Substitutions in a minibinder against the iridovirus protein 100L

The binder covered an exposed strand and the helices on either side of it in the putative poly [ADP-ribose] polymerase-like 100L of Invertebrate iridescent virus 6. This surface offered backbone groups for hydrogen bonding, flanked by nonpolar patches and scattered charges. No binding measurements enter this account; every structure and every effect was predicted.

Target sequence: MDNLKEEETNEINYIIDQLQKLNKKFKIYTVQRFKEEEPFNKYISESVSKKTRLLIHGTRCSSVIPILQTGLKIRPSTSVHFSGKVYGEGNYFSEHVQKSLNYTGWDNDQILLIYEVHVGNEYIYEGWYNGDRGIKLNYNELLQNGYNSTYVKAGNGLQNSEIISYNEDQSKIKYIIHITK

Starting binder, 73 residues: MKKLSKFERQLDKFLSQGPKDIKILYEPLIEDENGKIKQDKPLPLTIKQADEYDEMLEQGYSPDEIIEKIFNQ

Modelled complex:
């Protein structure tokens, strides 16, 4: 067993532990979208930092099949208003189950999609209140300054951290967690 | 008998169409002696078979007994 498989096992176990602490009943499916594999591997191979994390994307039940068919798209916004645009146009992830549940809606079935995300060299956003003017939070400027993703720290009005990737090739789906209660 | 949830029916319908670009496997969860939930080996089960797997686990059957029943039907 190599260290990458052990690290992934630890990450998914952390998510499972959070679900247990919230007293949730759930099922896990492993998922592979073959179309994501080569672009994901190519993106990582061309990046200086190889760092990846398992991160959570909570979604409505009705969104799952479209995502499986077409991938997780960075949308210019034809959907509901949400804070997911504040830190640039990208795919937004959480490291916490509780926050991710905010995006699942009120259906009896709650769905968490678990992605392997190339976070690479992370831009740590401390917030405006701490004098952080930041790099202009978009892909081109972040990349020009050697960053691959944004980590938004909790605090300064934000209850939980957020992670933003700006290229669809930075992530691939790994699991579906179906919360049944 | 237990019926599939809305999500399970949607996923089952999607998989029955034979999507060639996607592989989905059920991952059983086991409880260790400390009560901690852990992953077990992923299995190529249909959605209905995954529900049967979980029901048999709750009834006290071992994973080996369940696999034998599902694949020897």
């Amino acid at each position: 067993m190599d260290n990458l498989k052990e690290e992934e096992t630890n990450e998914i176990n952390y998510i499972i532990d959070q679900l247990q602490k919230l007293n949730k009943k759930f099922k896990i499916y492993t998922v592979q979208r073959f179309k994501e594999e080569e672009p994901f591997n190519k993106y990582i191979s061309e990046s200086v930092s190889k760092k990846t994390r398992l991160l959570i994307h909570g979604t409505r039940c009705s969104s799952v099949i479209p995502i499986l068919q077409t991938g997780l798209k960075i949308r210019p916004s034809t959907s509901v208003h949400f804070s997911g645009k504040v830190y640039g146009e990208g795919n937004y992830f959480s490291e916490h189950v509780q926050k991710s549940l905010n995006y699942t809606g009120w259906d009896n079935d709650q769905i968490l999609l678990i992605y392997e995300v190339h976070v690479g060299n992370e831009y740590i956003y401390e917030g405006w209140y701490n004098g952080d003017r930041g790099i202009k939070l978009n892909y081109n400027e972040l990349l020009q300054n050697g960053y691959n993703s944004t980590y938004v720290k909790a605090g300064n009005g934000l209850q939980n951290s957020e992670i933003i990737s700006y290229n669809e090739d930075q992530s691939k789906i790994k699991y579906i967690i179906h919360i049944t209660k | 008998m237990k019926k599939l949830s809305k999500f399970e029916r949607q996923l089952d319908k999607f998989l029955s169409q034979g999507p060639k670009d996607i592989k989905i496997l059920y991952e059983p969860l086991i409880e260790d002696e400390n009560g901690k939930i852990k992953q077990d080996k992923p299995l190529p089960l249909t959605i209905k078979q995954a529900d049967e797997y979980d029901e048999m686990l709750e009834q006290g059957y071992s994973p080996d007994e369940i696999i034998e029943k599902i694949f020897n039907q």

The binder's first strand and its adjoining loops, from D21 to E27, paired with the target backbone from F34 back to I28. On one side, F7 and F14 of the binder's first helix covered a patch that included target V64, I65, L68 and I176. On the other, the binder's third strand met the target helix carrying I12, I16 and Q20. Each variant was made from, and compared with, the best design up to that point, called the baseline.

L25W, in the binder's first strand, left predicted binding about the same. Tryptophan kept the backbone pairing with target T30, although a further hydrogen bond to that residue was lost. Strand pairing uses main-chain atoms, which may explain why a much larger nonpolar side chain was tolerated. The substitution was not kept.

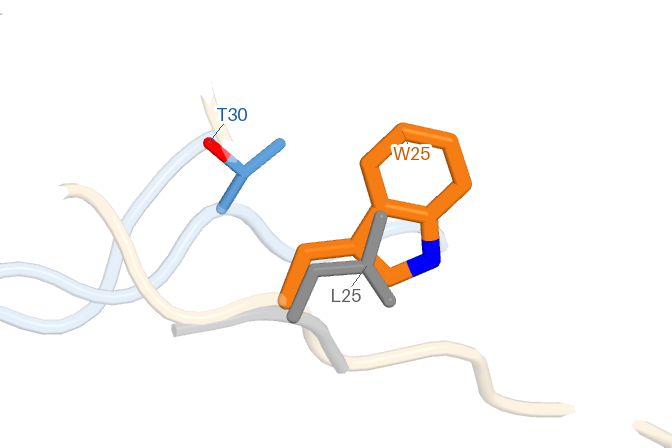
L25W beside target T30, with the old side chain in gray, the new one in orange and the target in blue. Dashes in these pictures mark polar contacts in a single prediction; a bond that most other predictions lack is treated as absent in the text.

I22A, in the same strand, also made little difference to predicted binding and was set aside. Isoleucine had rested against target R33 and L68, whereas alanine's methyl group scarcely reached them. That packing was apparently dispensable here.

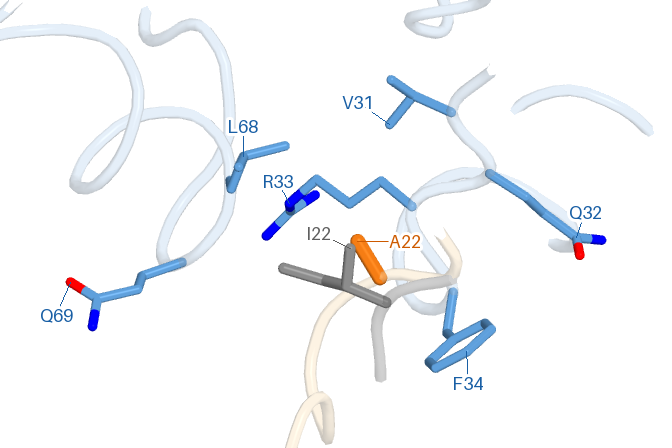
I22A among target V31, Q32, R33, F34, L68 and Q69.

D21P, in the loop leading into that strand, was predicted to diminish binding. Aspartate had lain against target K35 and formed a salt bridge with it, while proline retained only the backbone hydrogen bond to target F34. The same salt bridge had disappeared without penalty in both earlier variants, so its loss was probably not the whole cause. Proline's rigid ring may also have strained the entry to the strand.

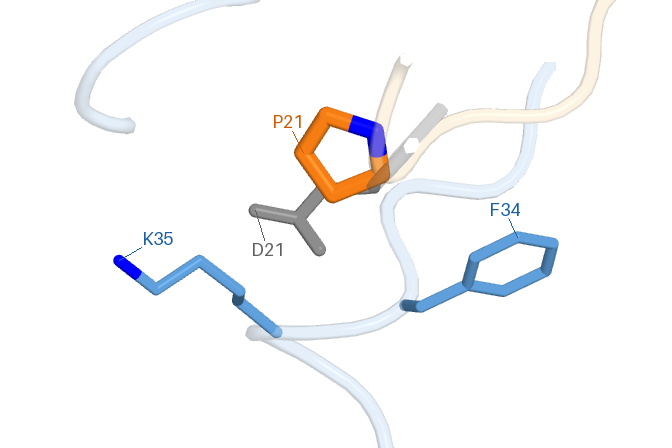
D21P with target F34 and K35.

With K23F, in the first strand, predicted binding was probably weaker. Both lysine and phenylalanine paired with the backbone of target Q32 and touched target F34, so the aromatic ring found no new partner. Farther away, binder F7 lost contact with target C61 and I176, but the local contacts gave no clear explanation.

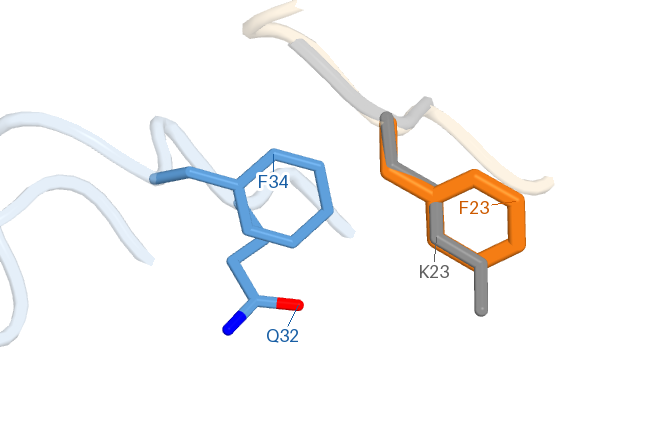
K23F next to target Q32 and F34.

L25N weakened predicted binding. Asparagine preserved leucine's hydrogen bonding to target T30, so the contacts at this position did not account for the result. One possibility is that asparagine, which favors strands less than leucine or tryptophan does, made this segment less stable.

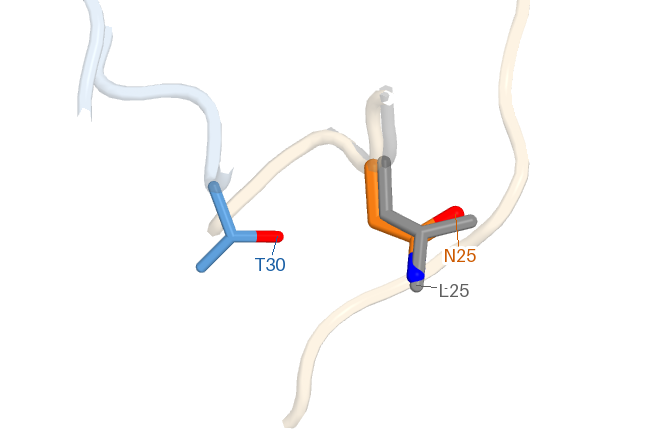
L25N opposite target T30.

I24Q/Y26W/K36R, spanning the first and third strands, was predicted to diminish binding greatly. In the baseline, binder I24 had packed against target Y29 and V31, Y26 against target K27 and Y29, and K36 had formed a salt bridge with target D17. The variant could not be placed reliably on the target, leaving its new contacts unknown. A polar glutamine on a nonpolar patch was a plausible cost, but the substitutions were not tested separately.

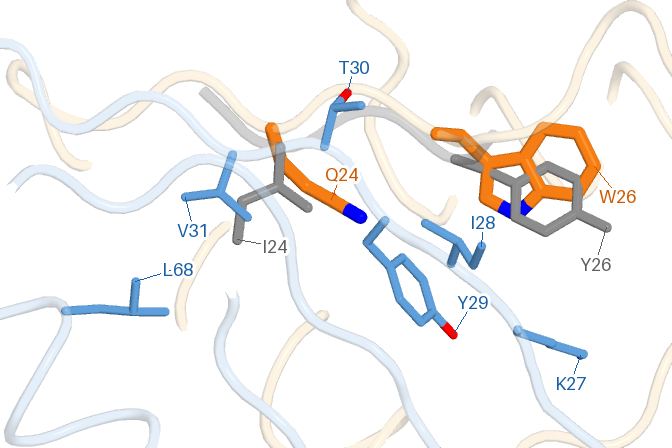
I24Q and Y26W with target K27, I28, Y29, T30, V31 and L68.

Predicted binding was essentially unchanged by K20L, in the loop before the first strand. Lysine and leucine alike only grazed target F34, so the added nonpolar surface presumably had little to bury itself against. The starting design remained the baseline.

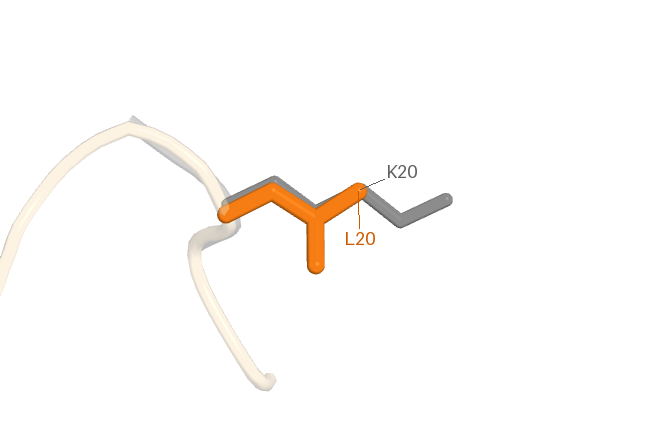
K20L, with no target residue near enough to be drawn.

F14I/Q39S/D51Q altered the first helix, third strand and second helix, and predicted binding stayed about level. Isoleucine at 14 held on to target I65 but no longer reached L68 or Q69. Serine at 39 exchanged packing against target I12 for a backbone hydrogen bond to N13, and glutamine at 51 gave up the salt bridge to target K27. New contacts, from binder Q10 to target I65 and binder K38 to target N13, may have offset the losses. None of these substitutions was carried forward.

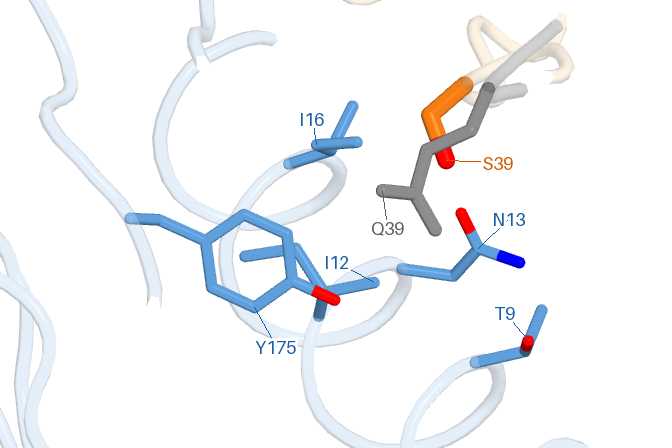
Q39S near target T9, I12, N13, I16 and Y175.

K23D was predicted to boost binding slightly, and it entered the baseline. Aspartate made the same backbone bond to target Q32 and the same contact with target F34 as lysine had. A negative charge may have suited a stretch of target bearing R33 and K35, although no new salt bridge appeared. This would fit K23F, where removing the positive charge without supplying a negative one had not helped.

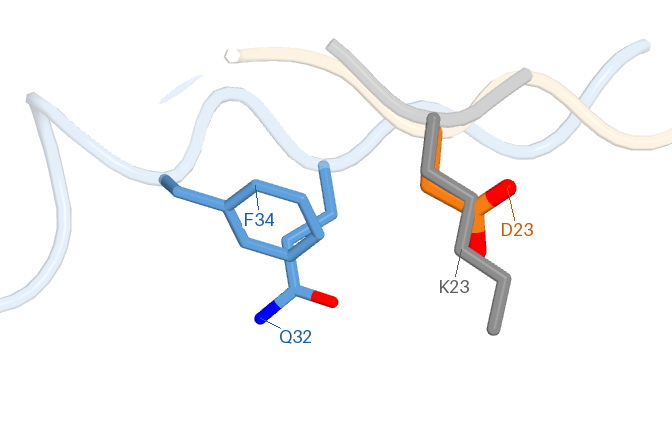
K23D alongside target Q32 and F34.

D21P, now made on the baseline carrying D23, again gave weaker predicted binding. Proline kept the backbone bond to target F34 and lost both the packing and the salt bridge with target K35, while neighboring binder I22 slipped from target V31. The new aspartate nearby evidently did not make proline acceptable.

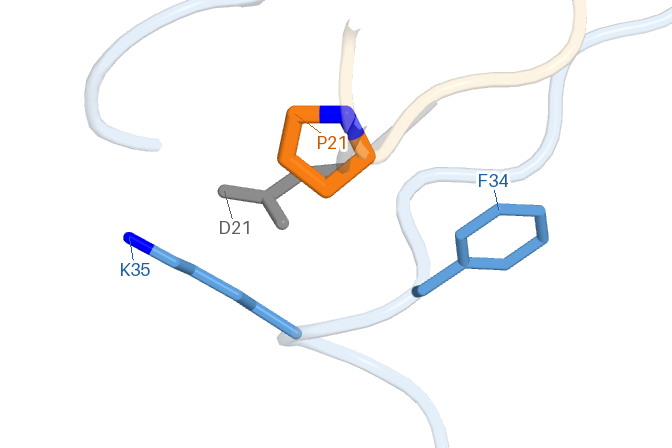
D21P beside target F34 and K35.

Predicted binding was stronger with I37L, in the third strand, and this substitution joined K23D in the baseline. Isoleucine had touched target I16 and Q20. Leucine kept the packing and backbone hydrogen bond with Q20 but reached target F26 in place of I16. The two side chains are the same size, and leucine's more distant branch point may have fitted better against the aromatic ring. Binder K6 also gained a backbone hydrogen bond to target D109, and binder D54 a salt bridge to target K27.

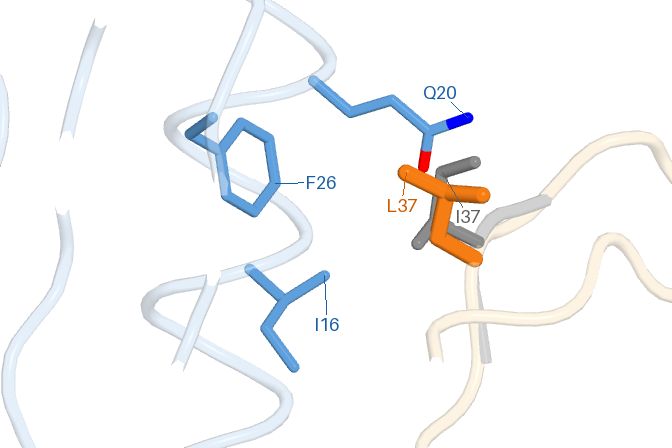
I37L among target I16, Q20 and F26.

Q10F/F14W/Q39W placed large aromatic groups in the first helix and third strand, and predicted binding was far weaker. Phenylalanine at 10 packed against target I65, which glutamine had only brushed, while tryptophan at 14 lost I65 but kept L68 and Q69. Tryptophan at 39 spread from target I12 onto T9, I16 and Y175. Meanwhile binder F7 lost its packing with target C61 and D109, and binder K6 its bond to D109. The added bulk may have unsettled the first helix, though no single substitution could be blamed.

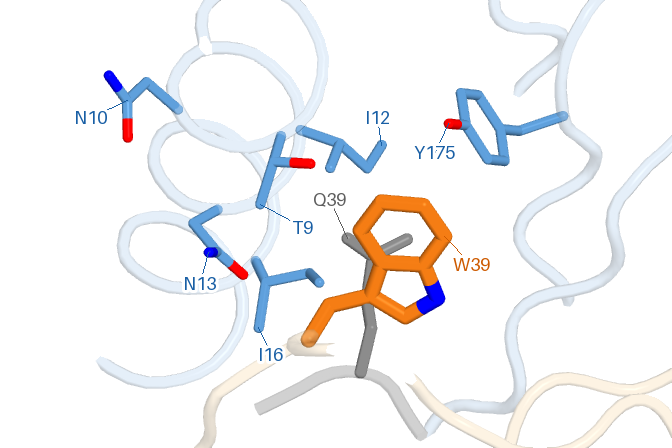
Q39W with target T9, N10, I12, N13, I16 and Y175.

F7E/Y26E/P42L, in the first helix, first strand and a later loop, sharply diminished predicted binding. Binder F7 had nestled among target C61, V64, D109, I111, I176 and H178, while Y26 had lain against target K27 and Y29, and P42 against target T30. No dependable bound arrangement emerged for the variant. Glutamate would be poorly suited to a largely nonpolar pocket beside the acidic D109, but the other substitutions may have contributed too.

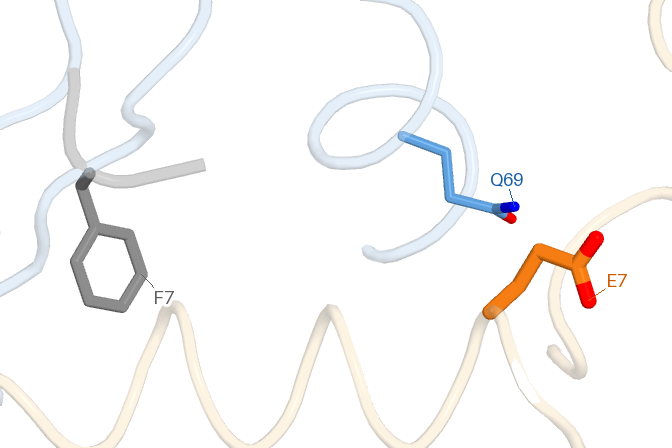
F7E, with the old binder laid onto the new pose and target Q69 drawn.

L25D made predicted binding much weaker. Aspartate kept the backbone pairing with target T30 and even added a hydrogen bond to it. Around it, however, binder E27 and L29 lost their packing against target I28, and binder P42 lost target T30. Aspartate is a poor strand former, and its charge lay two positions from both D23 and E27 of the binder, so repulsion may have loosened the segment.

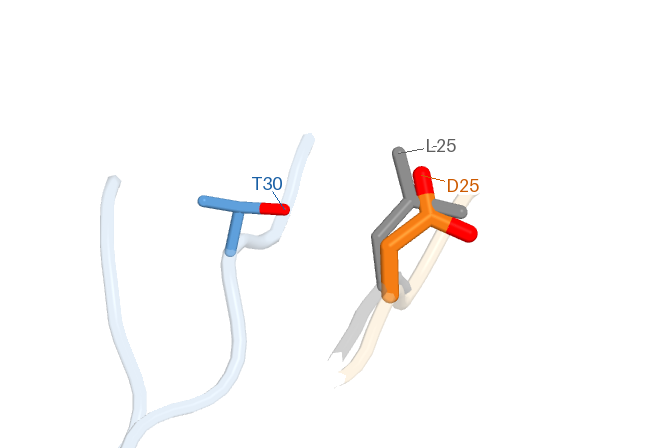
L25D facing target T30.

Q10M/L25D/E27M was predicted to boost binding slightly and became the baseline. Methionine at 10, in the first helix, remained at the fringe of the interface, and D25 kept the pairing with target T30. Just past the first strand, M27 preserved glutamate's backbone bond to target I28 and its packing against I28 and T30, and also reached target Y175. Binder L29 gained target I16. Since L25D alone had been so costly, one or both methionines apparently compensated. The contacts pointed toward E27M, which added nonpolar packing and removed a neighboring negative charge, but no variant isolated it.

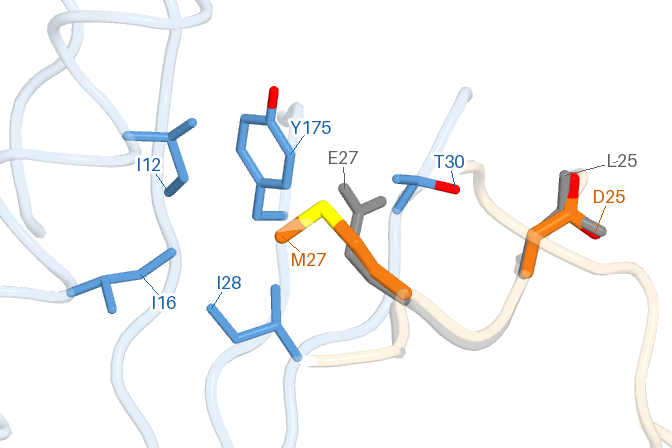
E27M and L25D with target I12, I16, I28, T30 and Y175.

The best design overall carried Q10M/K23D/L25D/E27M/I37L, and its predicted binding was far stronger than that of the starting design, with a confidently modelled interface.

Final sequence: MKKLSKFERMLDKFLSQGPKDIDIDYMPLIEDENGKLKQDKPLPLTIKQADEYDEMLEQGYSPDEIIEKIFNQ

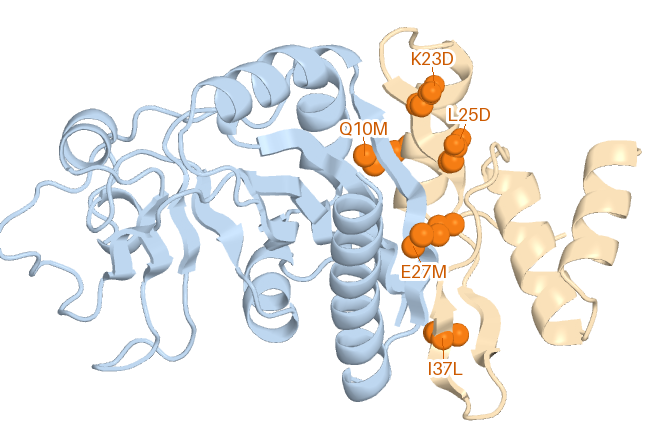
The whole final complex, with the target in pale blue, the binder in pale orange and the side chains that differ from the start as orange spheres.

Taken together, the predictions favored a binder whose backbone at positions 21, 23, 25 and 27 paired with target F34, Q32, T30 and I28. Along that edge they preferred aspartate to proline at 21, slightly preferred aspartate at 23, and favored methionine at 27 as part of a combination. Leucine was better than isoleucine at 37, against target Q20 and F26. The best design also kept aromatic F7 in its pocket and I24 and Y26 over target Y29, although the evidence for needing these came only from combined substitutions. Its acidic E8, D51 and D54 surrounded target K27, while binder positions 20 and 22 tolerated the changes tried.

The predictions argued against proline at 21, probably against phenylalanine at 23, and against asparagine or aspartate at 25 while glutamate remained at 27. They also disfavored loading positions 10, 14 and 39 with large aromatic groups together, and combinations that put polar or charged side chains in place of the packing residues at 7, 24 and 26.